A phenylalanine on a strand of the target lies in the middle of this binding site, with an aspartate in the loop beside it. The target is a Rieske domain-containing protein from unclassified Candidatus Heimdallarchaeota, possibly just one domain of it, and the binder is a 112-residue nanobody. All structures and binding effects described here are computed, and none has been measured.

Target sequence: MGFIPVIHMTELVKVGNISDFKENELTSFNVEGIELMGTIIDGQYHVTSRICSHKYFDLTKGHYADGFVTCTLHTSIFNIESGDALNPPATENIEIYQTVIENDFVYINIA

Starting nanobody: EVQLVESGGGLVQAGGSLRLSCVASGITIGTAPMAWYRQPPGNERDWVATIIEDFITYADSVKGRFTVSRDNAKNTLYLQMNSLEPEDTATYYCWDLKRKIWGQGTLVTVSS

A model of the two together, with the target as the first chain:
């Protein structure tokens, strides 16, 4: 007899309207004290932390293209889809959030 | 099958220059995000440079001496290395950031 875990939905937080998200462009959000950014990649909505994991820098002020953002303060590059830090000086990934779309709004699971 | 093949490595005197090539097959490089890494003998791979569309970033240790370019007609990424130092001795790899594919590497040895 198998057990199927219940997905806990009470941790969803509204980020913004789907119209706030753009292809090939990062949009800033501030949600419940969390500094976030979002974009659309291949029709999918992505939300991540917008703060470089090495030192405080708003990644939306960096260079973004093709799913990769460069922290232009110290040249670390992050993959928006995986959160991976690709080169020093950053060694830790940025936080990524699972997104849920409902009623034209993007939500994230912070649990 | 997607492959990246580096060439142009060899032995060079300090202060010299060398141009590395990374030829892609099975994909069109175009504006694809690409990088150069290097692995010094007995050490981990170190990032050298990244190109995303036309935006190029360099490691501090190579900035001003190395230049990345690409030739889409030849489906090739280049690394022009000038003012080479013994510390530049390494196997150099190209890397496709999205596909996570490494080339086989090309050895560069800089003698003092």
């Amino acid at each position: 007899m198998g057990f199927i875990p219940v997905i806990h939905m009470t941790e969803l937080v509204k980020v913004g309207n789907i119209s706030d998200f753009k292809e090939n462009e990062l949009t800033s959000f501030n949600v419940e004290g969390i500094e976030l950014m979002g974009t659309i990649i291949d029709g999918q909505y992505h939300v991540t932390s917008r703060i470089c994991s090495h030192k405080y820098f708003d990644l939306t002020k960096g260079h973004y293209a093709d799913g990769f953002v460069t922290c232009t303060l110290h040249t670390s590059i992050f993959n928006i889809e995986s959160g991976d830090a690709l080169n020093p000086p950053a060694t830790e990934n940025i936080e990524i959030y699972q997104t849920v779309i409902e009623n034209d709004f993007v939500y994230i699971n912070i649990a | 099958e997607v492959q990246l093949v580096e060439s142009g490595g060899g032995l060079v005197q300090a202060g010299g220059s060398l141009r590395l090539s990374c030829v892609a097959s099975g994909i069109t490089i175009g504006t694809a995000p690409m990088a150069w890494y290097r692995q010094p003998p007995g050490n981990e791979r170190d990032w050298v440079a990244t190109i995303i569309e036309d935006f190029i970033t360099y490691a501090d240790s190579v900035k001003g001496r190395f230049t990345v370019s690409r030739d889409n007609a030849k489906n090739t990424l280049y690394l022009q290395m000038n003012s080479l130092e013994p510390e530049d001795t390494a196997t150099y790899y190209c890397w496709d950031l999205k596909r996570k594919i490494w080339g086989q590497g090309t050895l560069v040895t800089v003698s003092s």

Residues are numbered sequentially along each chain, not by an antibody scheme, and every mutation is in the nanobody. That phenylalanine and aspartate are the target's F68 and D66, and the nanobody meets them with P33 in CDR1 and with L97 and K98 in CDR3. CDR2 covers the target's strand residues H63, A65, T70, T75 and I77. From the framework, Y37 hydrogen-bonds to the backbone of target L86, and W47 rests on target N87. Each candidate is built on the best design so far and compared with it.

The first candidate combines F55L and L97I. F55 in CDR2 lies against target H63 and T70, while L97 leans on target F68. Computed binding goes down sharply, and the model cannot place the nanobody with confidence. Both new side chains are still hydrophobic, so the trouble may be shape: leucine lacks a flat ring, and isoleucine branches closer to the backbone.

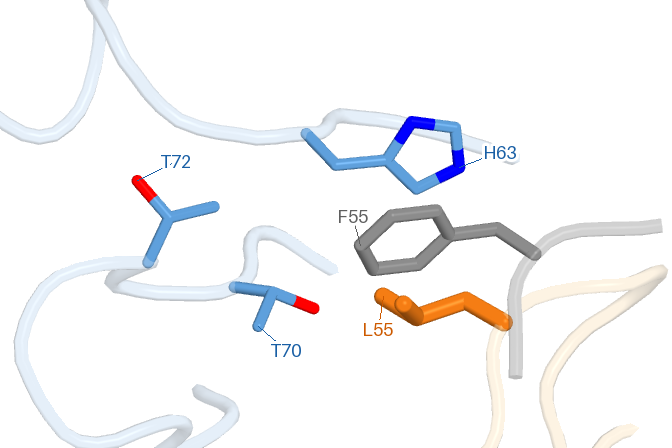
F55L beside target H63, T70 and T72, with the old side chain in gray, the new one in orange and the target's residues in blue. Dashes in these pictures mark polar contacts in a single prediction; the text goes by what most predictions agree on, which may be fewer bonds.

Next, T31V changes a CDR1 residue that only brushes target D66, and F55P replaces the ring on target H63 and T70. This candidate ranks far lower, with no reliable pose. Proline removes the aromatic surface and constrains the backbone, a plausible cost, though T31V may share the blame.

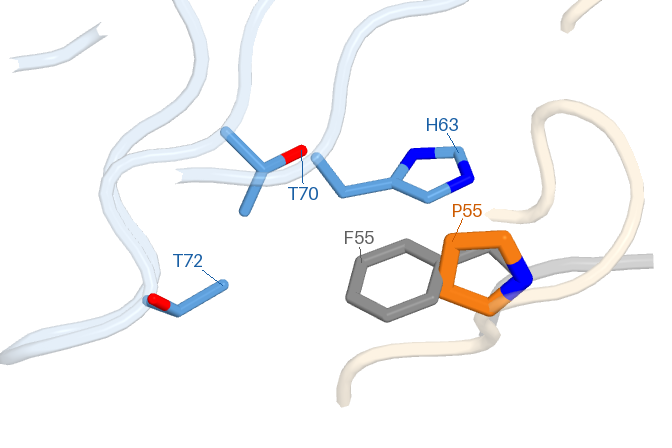
F55P, overlaid on the earlier pose, with target H63, T70 and T72.

P33V and K98T alter two residues that both touch target D66 and F68, with K98 also forming a salt bridge to D66. The pair is predicted to be strongly deleterious, and the binding mode becomes uncertain. Threonine is short and uncharged, so it cannot replace the lysine's ion pair.

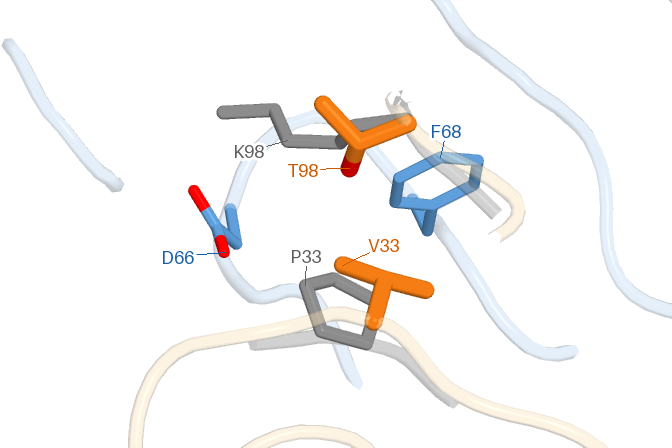
K98T and P33V, overlaid on the earlier pose, with target D66 and F68.

F55L, at the contact with target H63 and T70, is now paired with T57Y, at a CDR2 threonine resting on target T75. The candidate comes out behind in the prediction and has no dependable pose. Loss of the ring at 55 is again a suspect, but the tyrosine's effect cannot be separated from it.

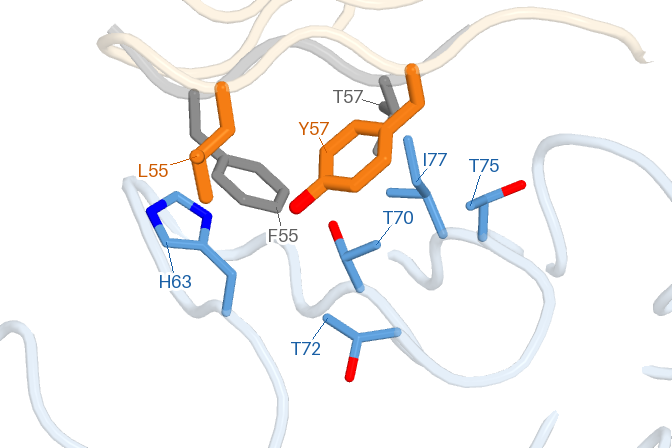
T57Y and F55L near target H63, T70, T75 and I77.

P33N replaces the proline against target D66 and F68, and Y58S changes a CDR2 residue with no lasting target contact. Together they are predicted to be harmful. No trustworthy structure emerges, so contacts offer no explanation.

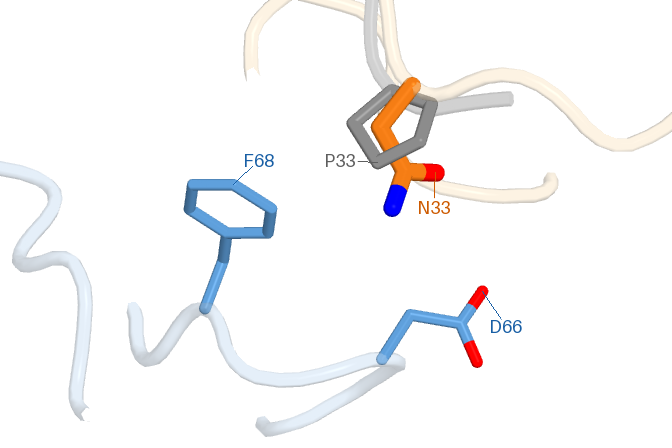
P33N next to target D66 and F68.

The next candidate carries T50E, K98Q and K100N. T50 in CDR2 sits on target I77, K98 pairs with target D66, and K100 in CDR3 makes no steady contact. Computed binding drops steeply, leaving the pose unresolved. A carboxylate beside a hydrophobic isoleucine and a lost positive charge beside an aspartate could each be costly.

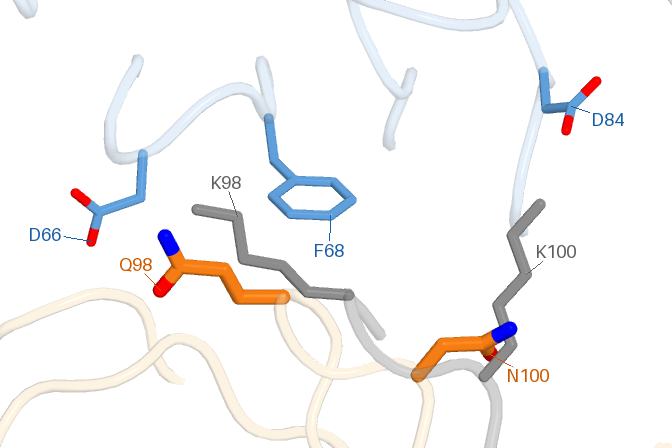
K98Q and K100N with target D66, F68 and D84.

I52L, T57S and Y58F are conservative CDR2 mutations. I52 touches target A65 and I77, T57 touches target T75, and Y58 has no regular partner. The set is predicted to be neutral and is not kept. L52 now packs against target H63 and F68 and makes a backbone hydrogen bond to H63, while S57 only grazes target T70 and T75, and F58 stays uninvolved. Gains and losses may simply cancel.

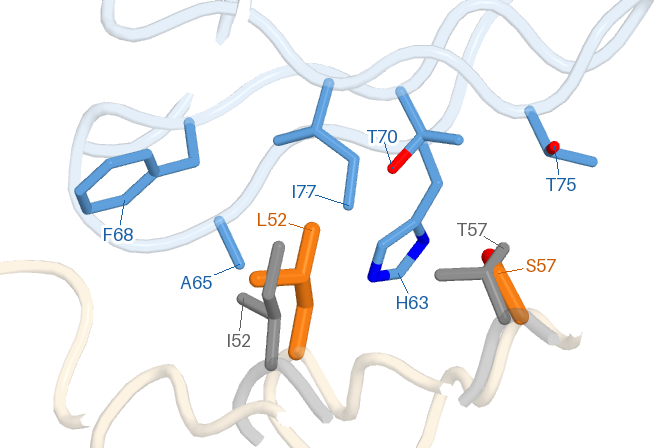
I52L and T57S among target H63, A65, F68, T70, T75 and I77.

P33S changes the residue on target D66 and F68, E53Q changes a CDR2 residue on target A65, and K100N changes one without a steady contact. Computed binding goes up, and all three mutations enter the best design so far. S33 hydrogen-bonds to target D66 while still touching F68, Q53 stays on A65, and N100 remains out of contact. Nearby, I52 gains target F68 and T57 slips off target T75. A small hydroxyl donor suits an aspartate, and removing a negative charge near it may help too, but neither effect is isolated.

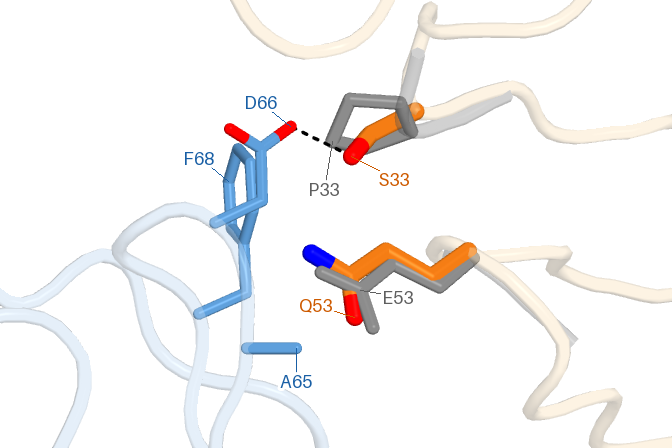
P33S and E53Q with target A65, D66 and F68.

On this new background, S33H and K98R replace the hydrogen bond donor and the salt bridge partner of target D66. The candidate falls far behind in the prediction, with no well-defined placement. Arginine keeps the charge, so charge alone seems insufficient: either larger side chain may fit poorly.

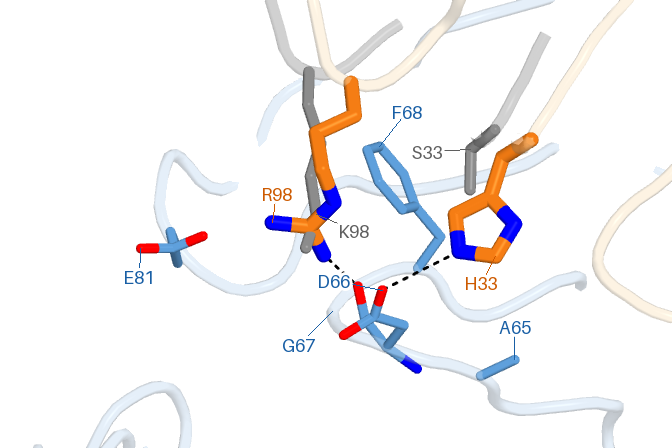
K98R and S33H near target A65, D66, G67, F68 and E81.

S33V, F55Y and L97G come next. S33 bonds to target D66, F55 covers target H63 and T70, and L97 now reaches both F68 and L86 of the target. The combination is predicted to be very harmful. Y55 keeps the old contacts, but V33 touches F68 without the hydrogen bond, and G97 hardly reaches F68. I52 trades F68 for target H63, K98 loses its packing on D66 and F68, and the nanobody's W95 settles against target L86. The likely cause is a loosened hold around F68 and D66.

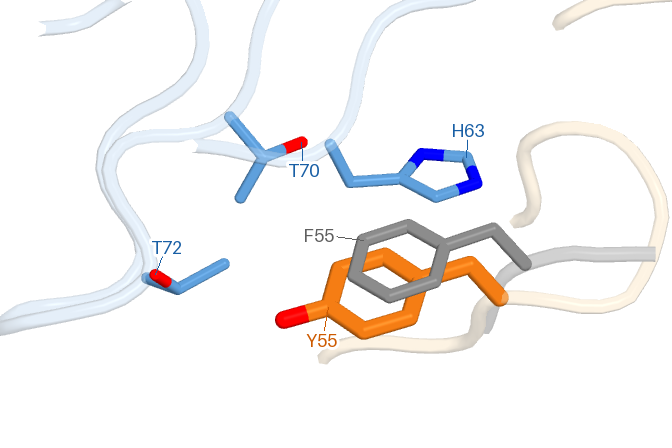
F55Y with target H63, T70 and T72.

T50Y, I52Y and L97Y put tyrosines where smaller residues touch the target: T50 at I77, I52 at A65, F68 and I77, and L97 at F68 and L86. This candidate ranks much lower, and its pose is doubtful. So many added rings probably overcrowd the surface.

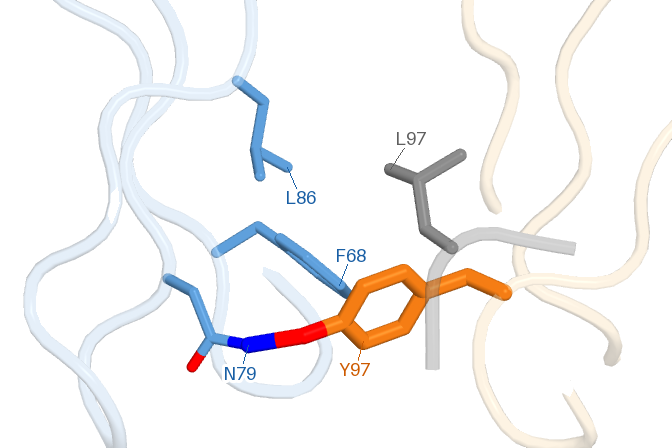
L97Y near target F68, N79 and L86.

S33Y and L97W enlarge the serine bonded to target D66 and the leucine on target F68 and L86. Computed binding goes down by a wide margin, without a convincing complex. Both positions border F68, where there may be little room for large rings.

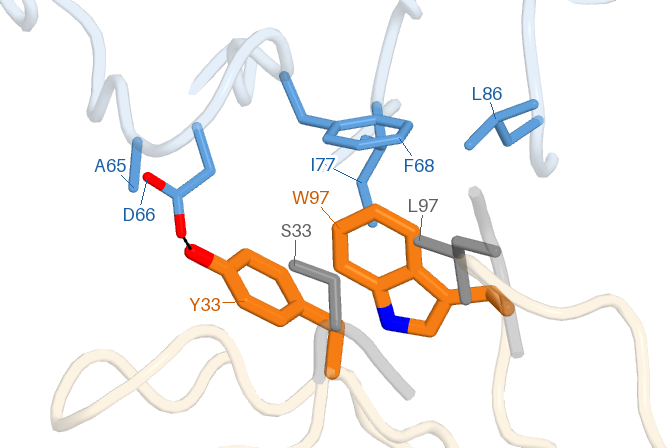
L97W and S33Y around target D66, F68, I77 and L86.

Another candidate joins S33F, at the contact with target D66 and F68, to F55L, on target H63 and T70, and L97I, on target F68 and L86. It is predicted to be severely deleterious and cannot be placed reliably. F55L and L97I have already fared badly together, and phenylalanine at 33 also removes the hydrogen bond donor.

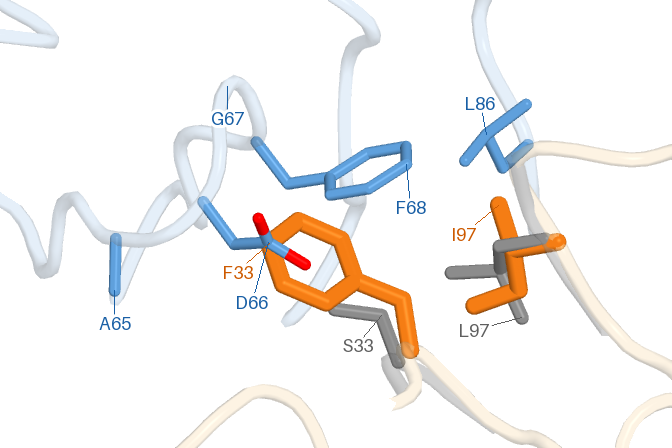
S33F and L97I, overlaid on the earlier pose, with target D66, F68 and L86.

S33D changes the partner of target D66, while I52V shortens the side chain on target A65, F68 and I77. The prediction puts this pair far behind, with no settled pose. Two neighboring aspartates would be expected to repel, and valine offers less hydrophobic surface.

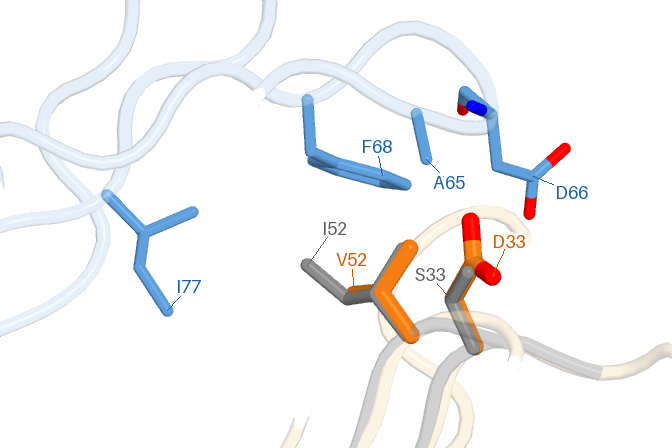
I52V and S33D, overlaid on the earlier pose, with target A65, D66, F68 and I77.

S33D is then combined with L97G and K98R. All three original residues touch target F68, and S33 and K98 also engage target D66. Computed binding falls heavily, and the pose is again uncertain. Arginine apparently cannot make up for an acid facing D66 and a missing side chain at 97, and it may add a cost of its own.

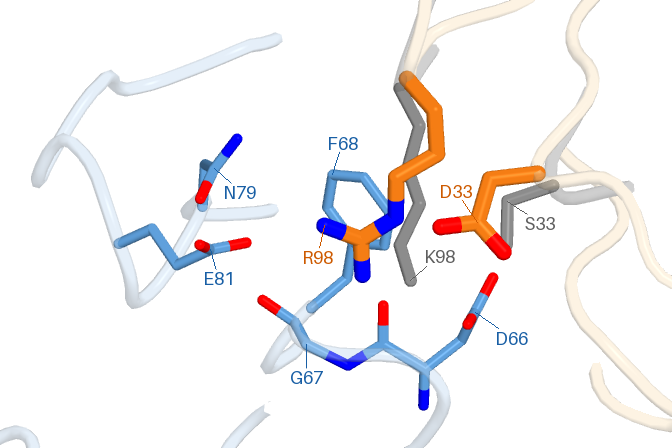
K98R and S33D, overlaid on the earlier pose, with target D66, F68, N79 and E81.

T31R, S33W and L97F add bulk at the threonine skimming target D66, the serine bonded to it, and the leucine on target F68 and L86. The candidate ranks far lower and yields no credible pose. Arginine could in principle pair with D66, but crowding from the rings may outweigh any benefit.

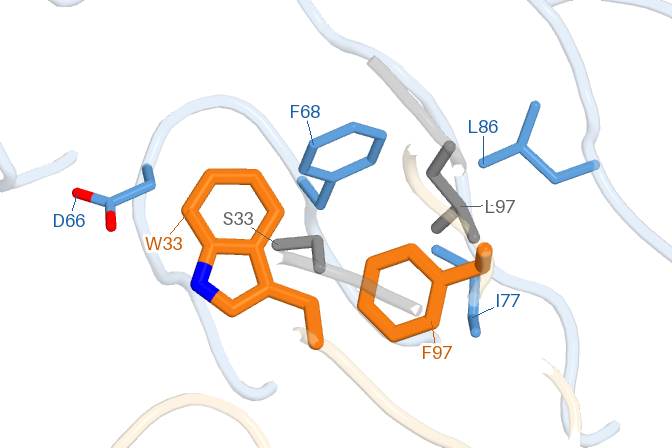
S33W and L97F with target D66, F68, I77 and L86.

S33W, at the contact with target D66 and F68, also appears with W95M, at a CDR3 residue that only grazes target L86. These mutations are predicted to be highly deleterious, and no clear binding mode remains. Tryptophan may be too large for position 33, and losing W95 could disturb the nanobody's own packing.

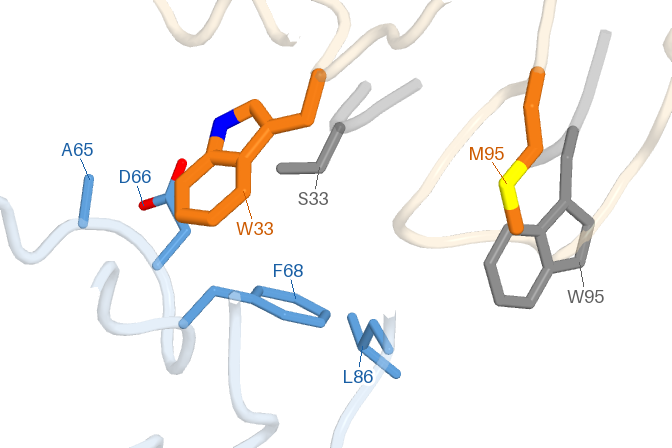
S33W and W95M near target A65, D66, F68 and L86.

I52L and F55M alter the CDR2 residues lying on target A65, F68 and I77 and on target H63 and T70, respectively. Computed binding goes down. M55 retains both partners, but L52 keeps only F68. Thinner coverage of the strands, or a flexible chain in place of a flat ring, could account for the decline.

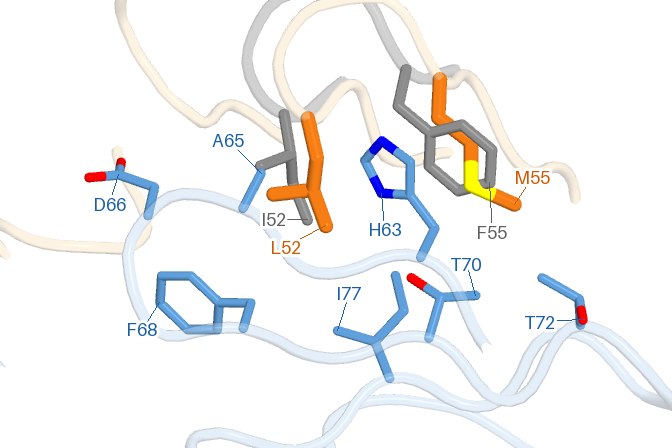
I52L and F55M among target H63, A65, F68, T70 and I77.

T57V changes a threonine now in only faint contact with target T70 and I77, and L97M changes the leucine on target F68 and L86. The pair is predicted to be beneficial, and both mutations are kept. V57 just brushes I77, M97 packs on F68 alone, and Q53 leaves target A65, so the contacts do not explain the gain. Flexible methionine may fit the F68 ring more comfortably, or valine may better suit the hydrophobic I77.

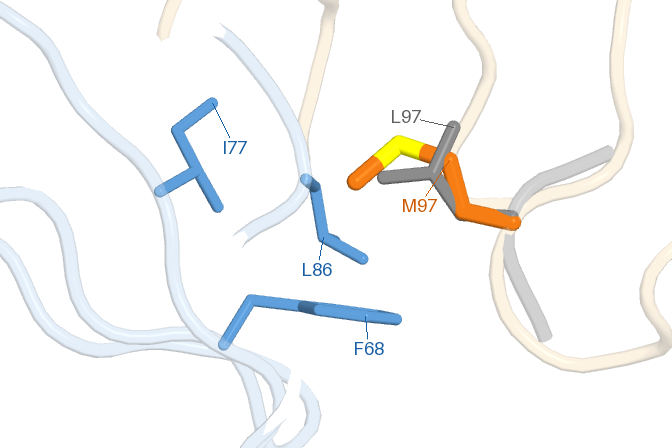
L97M with target F68, I77 and L86.

The best design overall carries P33S, E53Q, T57V, L97M and K100N. It ranks far higher than the start in predicted binding, and its modelled interface is moderately confident.

Final nanobody: EVQLVESGGGLVQAGGSLRLSCVASGITIGTASMAWYRQPPGNERDWVATIIQDFIVYADSVKGRFTVSRDNAKNTLYLQMNSLEPEDTATYYCWDMKRNIWGQGTLVTVSS

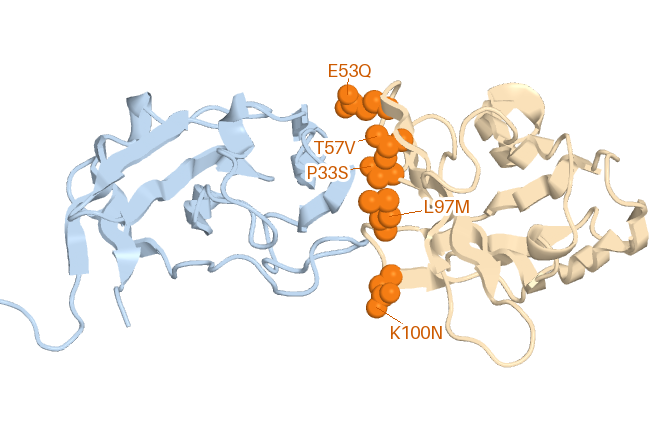
The final complex, with the target in pale blue, the nanobody in pale orange and the side chains that differ from the start as orange spheres.

For this target, the predictions favor a close fit around F68 and polar partners for D66. On the nanobody, that means a small hydrogen bond donor such as serine at 33, lysine at 98 for the salt bridge, and methionine or leucine at 97. They also favor isoleucine at 52 against target A65 and F68, phenylalanine at 55 over target H63 and T70, and a compact threonine at 50 on target I77. Framework Y37 and W47 hold target L86 and N87, though neither is tested by mutation.

The predictions disfavor large rings at 33 and 97, acids facing target D66 or I77, glycine or isoleucine at 97, and the tested replacements of F55 and K98. Because every candidate changes several residues at once, these preferences are inferred from combinations rather than established for single mutations.